The target is an ASCH domain-containing protein from Eubacteriales.

Target sequence: MILFKPEHVEPILSGCKTQTRRLGKKRWKVGSVHQCRLSYRMEPFAYVRVTAVRRERLGNITDDDARREGYLSVEAYREAFERIYGFWDPDVDVWVVDFELVRQS

Starting nanobody, numbered sequentially along its chain: QVQLVETGGGLVQAGGSLRLSCAASGRNLFILAMAWFRQAPGTEREFVALIRYKGTANYADSVKGRFVISRDNDKNMAYLQMNSLKSEDTAIYYCGAITPRGYLRSGREESIDYWGQGTQVTVSS

Modelled complex:
Amino acid sequence: MILFKPEHVEPILSGCKTQTRRLGKKRWKVGSVHQCRLSYRMEPFAYVRVTAVRRERLGNITDDDARREGYLSVEAYREAFERIYGFWDPDVDVWVVDFELVRQS
Amino acid sequence: QVQLVETGGGLVQAGGSLRLSCAASGRNLFILAMAWFRQAPGTEREFVALIRYKGTANYADSVKGRFVISRDNDKNMAYLQMNSLKSEDTAIYYCGAITPRGYLRSGREESIDYWGQGTQVTVSS
Repeated sequence: MILFKPEHVEPILSGCKTQTRRLGKKRWKVGSVHQCRLSYRMEPFAYVRVTAVRRERLGNITDDDARREGYLSVEAYREAFERIYGFWDPDVDVWVVDFELVRQS
Repeated sequence: QVQLVETGGGLVQAGGSLRLSCAASGRNLFILAMAWFRQAPGTEREFVALIRYKGTANYADSVKGRFVISRDNDKNMAYLQMNSLKSEDTAIYYCGAITPRGYLRSGREESIDYWGQGTQVTVSS
């Protein structure tokens, strides 16, 4: 299960958002399928397959990465990150999770 | 599972105003977009207005400048403020909802997954 904000739902469903950065321990494996949810109580709004997992400093995010996160620029991503987490520290390590939407056949 | 209930319909004189409400209910639901459609007797259901979760709205040409759609995301409510009503606006007005699950099933952002039962709007001349 992966929790997202309401602003991420449409970008994930359209395939524009294919990446997320997460603090803490590694919880994802390449090839695994996860529910996308807004909360534990809500039904999943989508399913994604993890395609890559890497460790990076938060500040190493590029504009291309920001677009994969569903933002127009690094600046927009930083503002959203700060709104969600209450801080921005470019030297903190994050797990960068690449994923693809599991489409129904 | 989503239920939609329309309220606020009724009889109004031409040039008058009405405000329709649509309440979406269901366990822990998220709605991408809410829409209003209408159907007069002997006609097909036609698009009136749509509002996305982010507040972006689209209108049919026949209602632009007269109708305003809005939504309250916390309450899963949509509203249609109808001003300068004309006899041609007489119809049953239906609320519709688009959900992530329906979006994934259809592959189209505009596909309505759930419909309300409708509310009658009658504009007398």

Nothing here has been measured: all structures and outcomes are computed predictions.

Problem: Describe the change in predicted affinity from mutating the nanobody's tyrosine 53 to arginine and tyrosine 103 to methionine.

Solution: Predicted affinity falls, so the starting design remains the parent, the best so far. Tyr53 in CDR2 rests on target Pro6, and Tyr103 in CDR3 on target Leu13. The mutant cannot be placed reliably, and the loss of either ring could be responsible.

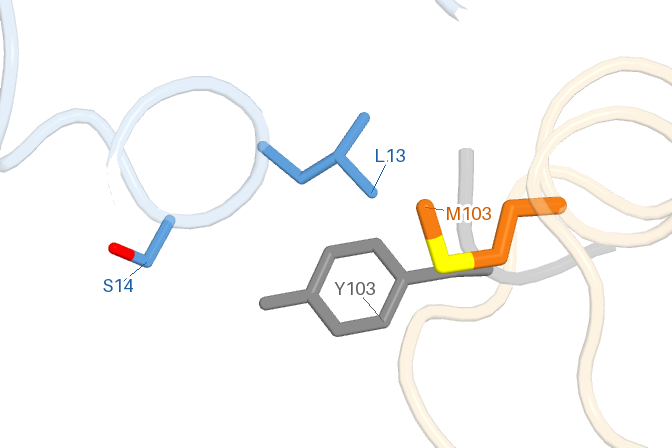
Tyrosine 103 to methionine, overlaid on the parent's pose near target Leu13 and Ser14, with the old side chain gray, the new one orange and target residues blue. Each close-up shows one of several predicted models, with close polar atoms joined by dashes; the discussion ignores those that don't recur across predictions.

Problem: Does mutating proline 100 to isoleucine and arginine 105 to threonine improve predicted binding?

Solution: No, it makes predicted binding worse, and the parent stays. Pro100 lies against target Leu13 and Phe45, while Arg105 has no lasting partner. Proline's rigidity may help shape CDR3, but the mutant's position is too uncertain to tell.

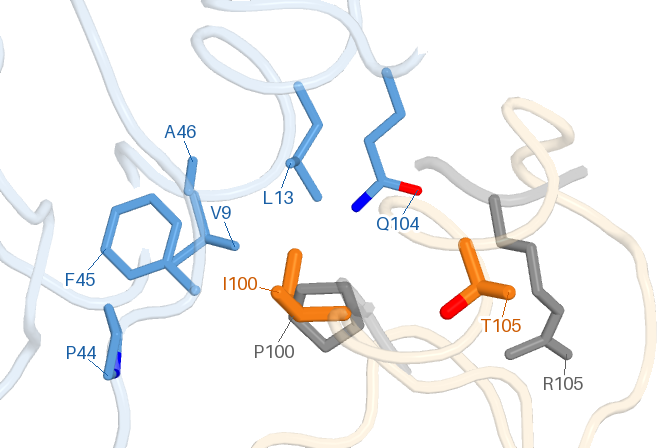
Proline 100 to isoleucine and arginine 105 to threonine, overlaid on the parent's pose near target Leu13 and Phe45.

Problem: What is the predicted binding consequence of leucine 104 to phenylalanine?

Solution: Decline. The parent keeps Leu104, which nestles against target Leu13, Ala46 and Leu101. Phenylalanine is also hydrophobic, yet this mutant has no dependable binding geometry, so contacts cannot explain the result.

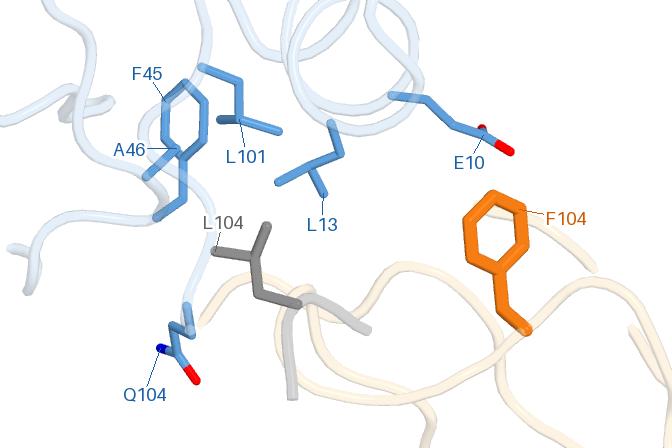
Leucine 104 to phenylalanine, overlaid on the parent's pose near target Leu13, Ala46 and Leu101.

Problem: Would asparagine 28 to phenylalanine be expected to compromise the nanobody's hold?

Solution: Unlikely; the predicted hold tightens, and this mutant becomes the parent. Both side chains at this CDR1 position touch target Arg41 and Met42, but a ring probably covers their long chains better. A backbone hydrogen bond to target Glu43 also appears, although the nanobody's Phe30 loses touch with target Pro6.

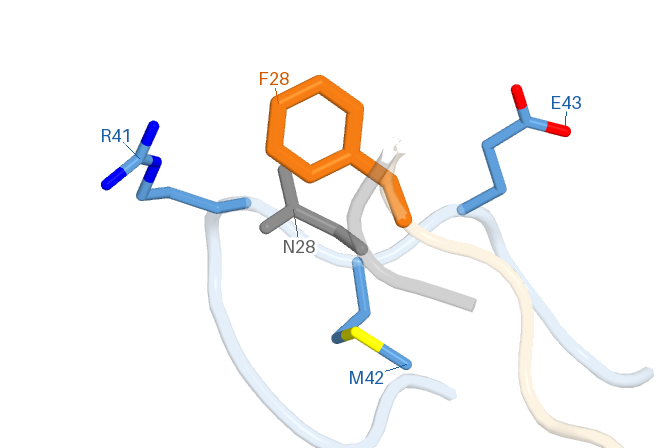
Asparagine 28 to phenylalanine, beside target Arg41, Met42 and Glu43.

Problem: How does predicted affinity respond to leucine 32 to tyrosine together with leucine 104 to alanine?

Solution: It falls sharply, and the parent stays. Both leucines press on target Leu13, and the mutant has no reliable placement. Tyrosine may crowd that spot, or alanine may leave it uncovered.

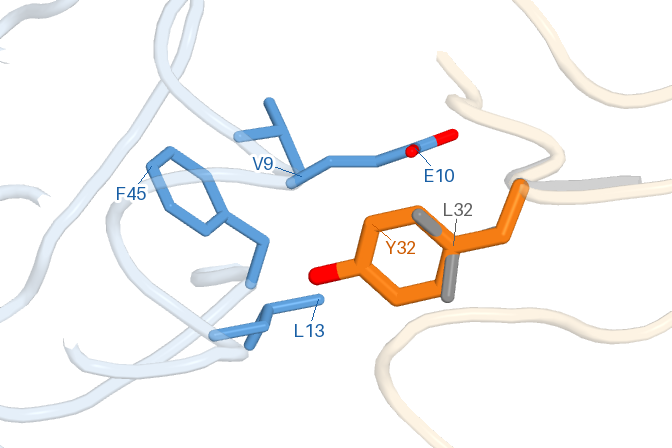
Leucine 32 to tyrosine, overlaid on the parent's pose near target Val9, Glu10 and Leu13.

Problem: Do leucine 29 to valine and tyrosine 53 to tryptophan improve predicted binding?

Solution: Yes, and both are carried forward. Leu29 leans on target Glu43, whereas valine only grazes Met42 and Glu43. Trp53 keeps tyrosine's contact with target Pro6. Its broader ring may cover the proline better, but the two mutations share the credit.

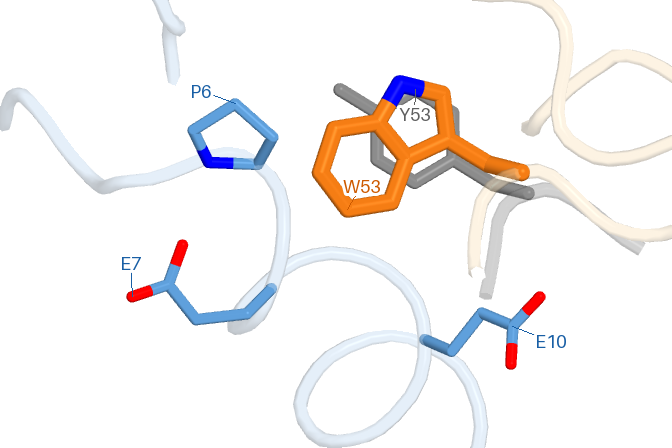
Tyrosine 53 to tryptophan, beside target Pro6, Glu7 and Glu10.

Problem: Sum up the predicted effect on binding of lysine 54 to leucine with asparagine 58 to tyrosine.

Solution: Essentially none, so neither is kept. Lys54 only brushes target Glu10, while leucine settles against Glu7. Position 58 makes no consistent contact either way. The nanobody's Phe30 regains target Pro6 while its Leu104 loses target Leu101, so gains and losses may cancel.

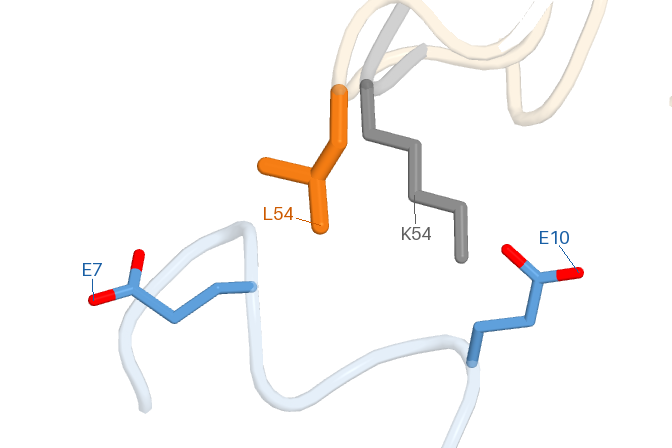
Lysine 54 to leucine, beside target Glu7 and Glu10.

Problem: Would phenylalanine 28 to asparagine and tryptophan 53 to serine likely loosen the modelled hold?

Solution: Yes, the modelled hold weakens, and the parent stays. Asn28 touches target Met42 instead of Arg41, and little Ser53 no longer reaches Pro6. The backbone bond to target Glu43 survives, which points to lost ring packing as the likelier cost.

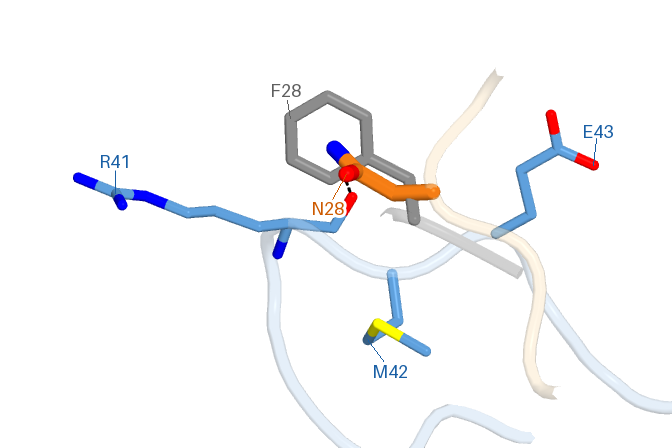
Phenylalanine 28 to asparagine, beside target Arg41, Met42 and Glu43.

Problem: Describe the change in predicted affinity from leucine 32 to tyrosine alone.

Solution: Predicted affinity drops steeply, and the parent stays. Leu32 sits against Glu10 and Leu13 on a target helix, while the mutant cannot be positioned with confidence. Tyrosine is enough to do the damage, plausibly because its ring is too bulky here.

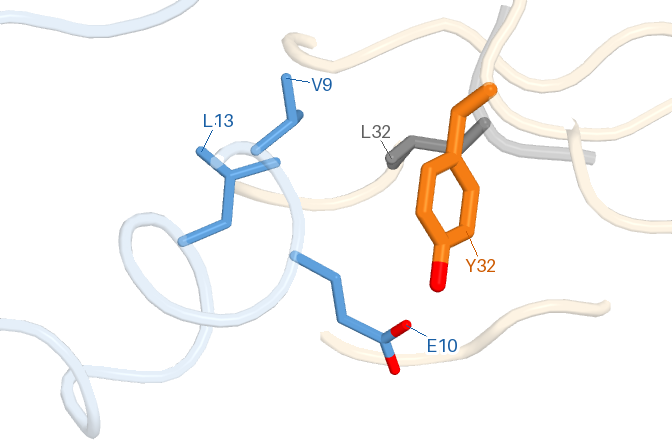
Leucine 32 to tyrosine, beside target Val9, Glu10 and Leu13.

Problem: Is binding predicted to improve with leucine 32 to asparagine and tryptophan 53 to arginine?

Solution: No, it is predicted to be much worse, and the parent stays. Polar side chains replace the nonpolar surfaces that meet target Glu10, Leu13 and Pro6, and no convincing complex emerges. Either substitution could be the cause.

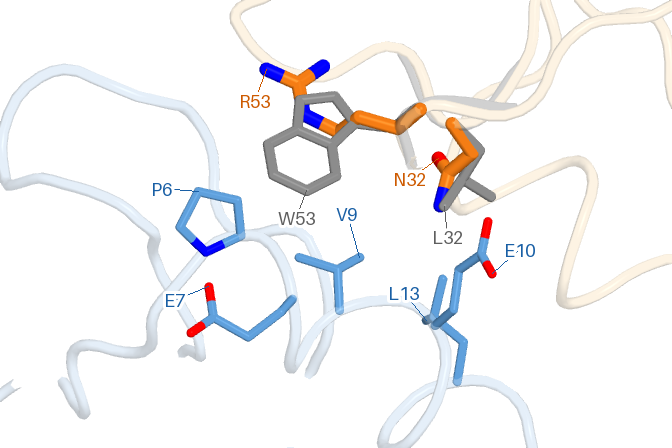
Leucine 32 to asparagine and tryptophan 53 to arginine, overlaid on the parent's pose near target Pro6, Glu10 and Leu13.

Problem: Give a verdict on the predicted binding consequence of lysine 54 to leucine with leucine 104 to phenylalanine.

Solution: Improvement. This mutant becomes the parent. Leu54 trades lysine's glancing contact with target Glu10 for packing on Glu7. Phe104 keeps target Leu13 and Leu101 and adds target Arg103. The nanobody's Phe30, Leu32 and Tyr103 also gain target Pro6, Val9 and Glu10, respectively. Neither mutation helped in its earlier setting, so their value seems to depend on the surrounding residues.

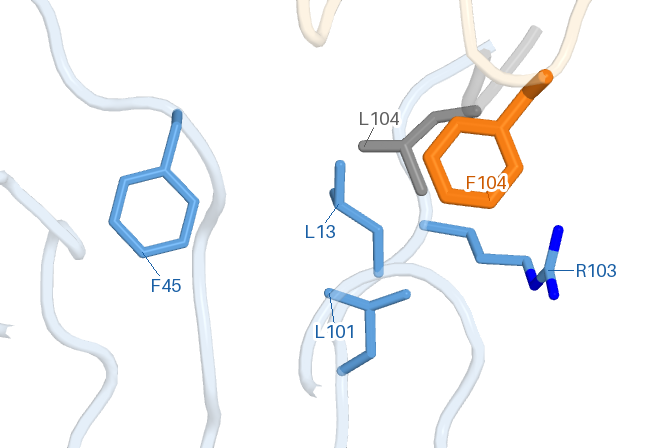
Leucine 104 to phenylalanine, beside target Leu13, Phe45, Leu101 and Arg103.

Problem: Would tryptophan 53 to tyrosine and leucine 54 to isoleucine be expected to compromise the hold?

Solution: Yes, a weaker hold is expected, and the parent stays. The new residues still meet target Pro6 and Glu7, but the nanobody's Tyr103 loses target Glu10 and its Phe104 loses target Leu13. Small shape changes in CDR2 may shift how CDR3 sits.

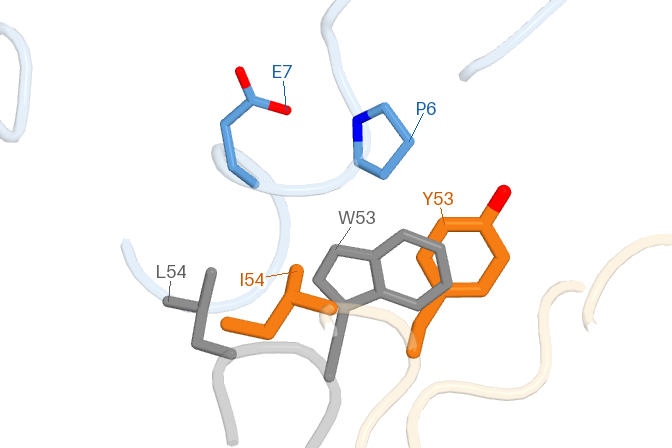
Tryptophan 53 to tyrosine and leucine 54 to isoleucine, beside target Pro6 and Glu7.

Problem: What happens to predicted affinity with leucine 32 to aspartate?

Solution: It falls sharply, and the parent stays. Leu32 contacts target Val9, Glu10 and Leu13, whereas the mutant finds no trustworthy position. Aspartate would put a negative charge beside Glu10 and against two hydrophobic residues, both probably costly.

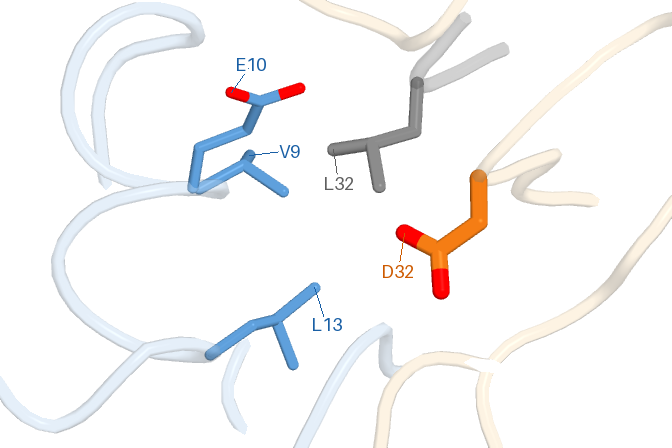
Leucine 32 to aspartate, beside target Val9, Glu10 and Leu13.

Problem: Do leucine 54 to histidine and phenylalanine 104 to glutamine improve predicted binding?

Solution: No, predicted binding worsens, and the parent stays. His54 exchanges packing on target Glu7 for a hydrogen bond to Glu10. Gln104 keeps target Leu13 but loses Leu101 and Arg103, and the nanobody's Tyr103 slips off target Glu10 and Ser14. The new bond apparently cannot repay the lost packing.

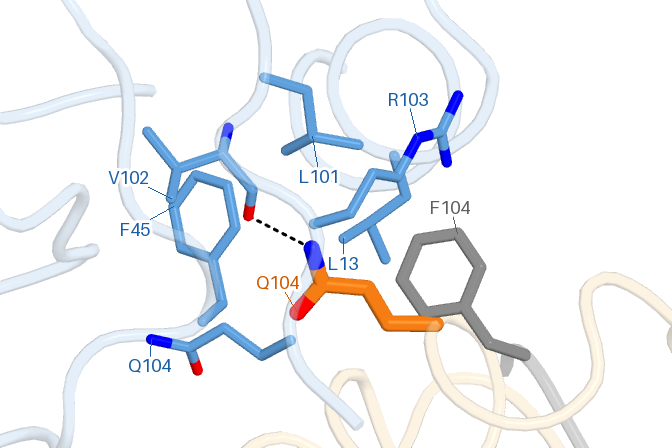
Phenylalanine 104 to glutamine, beside target Leu13, Leu101 and Arg103.

Problem: Briefly, what is the predicted binding consequence of valine 29 to alanine with phenylalanine 30 to valine?

Solution: Steep decline. The parent stays, and the mutant's placement is uncertain. Val29 only skims target Met42 and Glu43, but Phe30 spans a hydrophobic patch of Pro6, Val9 and Leu38. Shrinking that ring is the likelier cause, though it is not tested alone.

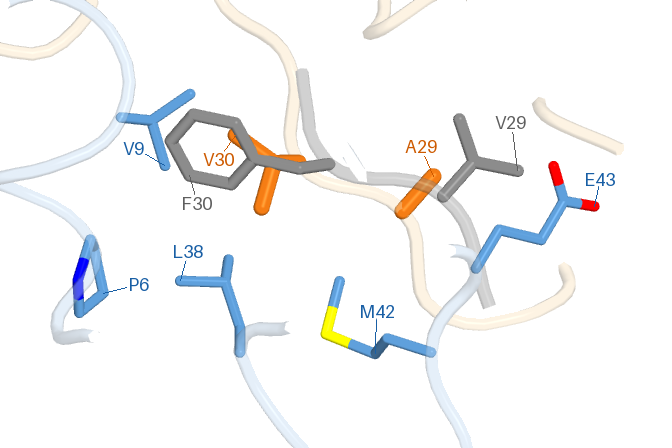
Phenylalanine 30 to valine and valine 29 to alanine, overlaid on the parent's pose near target Pro6, Val9, Leu38 and Met42.

Problem: Would phenylalanine 28 to threonine likely compromise the modelled hold?

Solution: Yes, the modelled hold loosens, and the parent stays. Threonine keeps the backbone bond to target Glu43 and adds another hydrogen bond to it, but gives up packing on Arg41. The nanobody's Tyr103 and Phe104 also lose target Ser14 and Leu13. As with asparagine, a small polar residue seems a poor substitute for the ring.

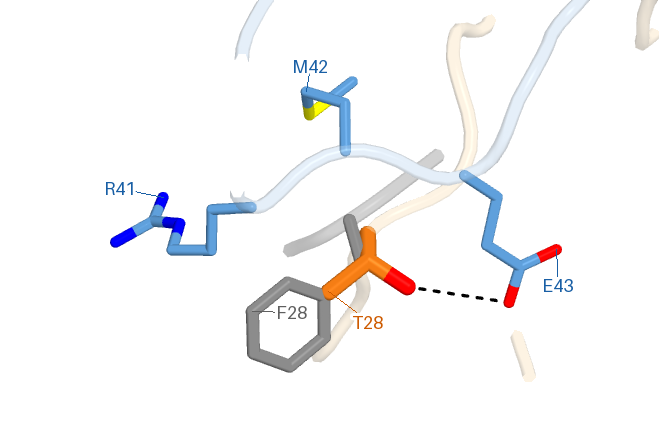
Phenylalanine 28 to threonine, beside target Arg41, Met42 and Glu43.

Problem: Describe the change in predicted affinity from leucine 32 to isoleucine, threonine 56 to serine, glycine 107 to arginine and serine 111 to alanine together.

Solution: Predicted affinity rises, and all four enter the parent. Ile32 keeps target Glu10 but loses Val9 and Leu13, and the nanobody's Phe104 loses target Arg103. The other three positions make no stable contact before or after. The contacts do not explain the gain, and no single mutation can claim it.

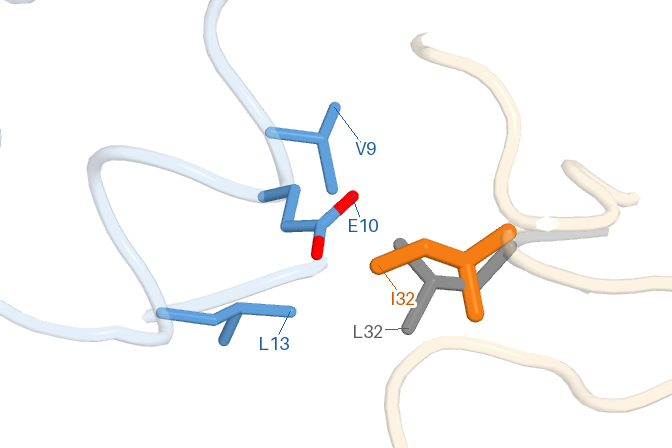
Leucine 32 to isoleucine, beside target Val9, Glu10 and Leu13.

Problem: Do phenylalanine 30 to arginine and arginine 52 to glutamine improve predicted binding?

Solution: No, predicted binding is far worse, and the parent stays. Arg30 brings charge to the patch of target Pro6, Val9 and Leu38, while neutral Gln52 cannot make Arg52's salt bridge with target Glu10. Either could explain why no reliable complex is found.

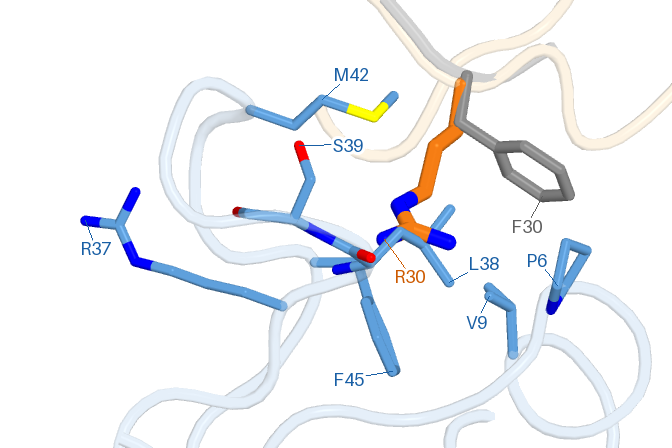
Phenylalanine 30 to arginine, overlaid on the parent's pose near target Pro6, Val9 and Leu38.

Problem: What is the predicted binding consequence of proline 100 to tyrosine?

Solution: Decline. The parent stays, even though tyrosine adds target Pro44 to proline's contact with Phe45. The nanobody's Ile32 and Phe104 also gain target Leu13 and Arg103, and its Arg101 forms a salt bridge with target Glu43, while its Tyr103 loses target Ser14. These contacts do not explain the decline; proline may matter for loop shape.

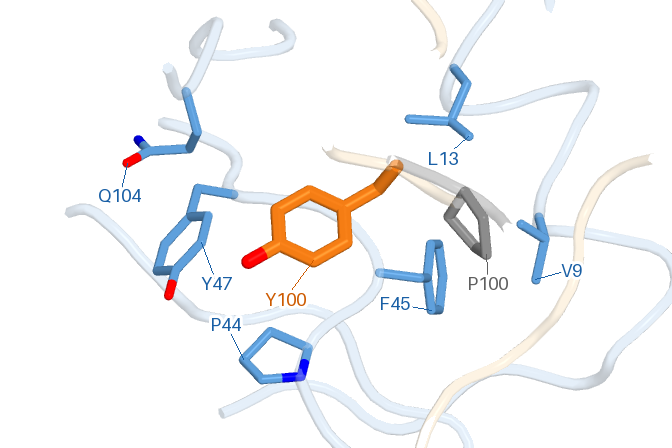
Proline 100 to tyrosine, beside target Pro44 and Phe45.

The best design overall is the mutant that introduces Ile32, Ser56, Arg107 and Ala111, on top of Phe28, Val29, Trp53, Leu54 and Phe104. It is predicted to bind far better than the starting nanobody, with moderate confidence in its interface.

Final sequence: QVQLVETGGGLVQAGGSLRLSCAASGRFVFIIAMAWFRQAPGTEREFVALIRWLGSANYADSVKGRFVISRDNDKNMAYLQMNSLKSEDTAIYYCGAITPRGYFRSRREEAIDYWGQGTQVTVSS

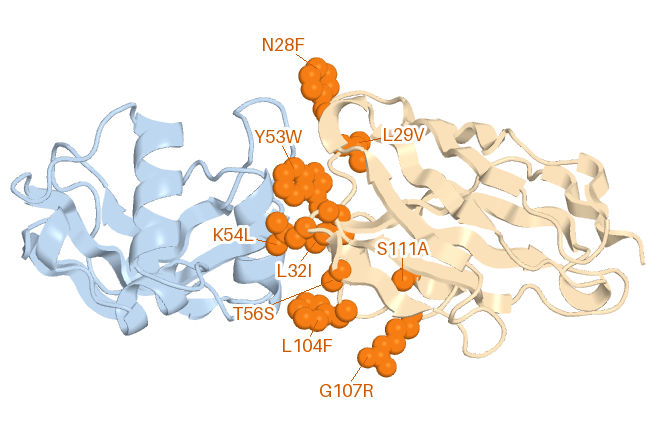
The whole final complex, with the target pale blue, the nanobody pale orange and side chains that differ from the start as orange spheres.

The predictions favor a mostly hydrophobic and aromatic grip on the target helix that bears Pro6 through Ser14, and on the loop beside it. In CDR1, they favor phenylalanine at 28 against target Arg41, phenylalanine at 30 over target Pro6, Val9 and Leu38, and isoleucine or leucine at 32 against target Glu10. In CDR2, the preferred combination has Trp53 and Leu54 covering target Pro6 and Glu7, with Arg52 pairing with target Glu10. In CDR3, it has Pro100 on target Phe45, Tyr103 along target Glu10, Leu13 and Ser14, and Phe104 on Leu13, although that last ring helps only in company with other mutations. Support for positions 30, 52, 53, 54 and 103 comes only from their contacts and from combined mutations.

The predictions disfavor tyrosine or aspartate at 32 most clearly. They also go against mutants that shrink or charge the rings at 30 and 53, replace Pro100, or trade packing at 28, 54 and 104 for polar side chains, even when a new hydrogen bond forms.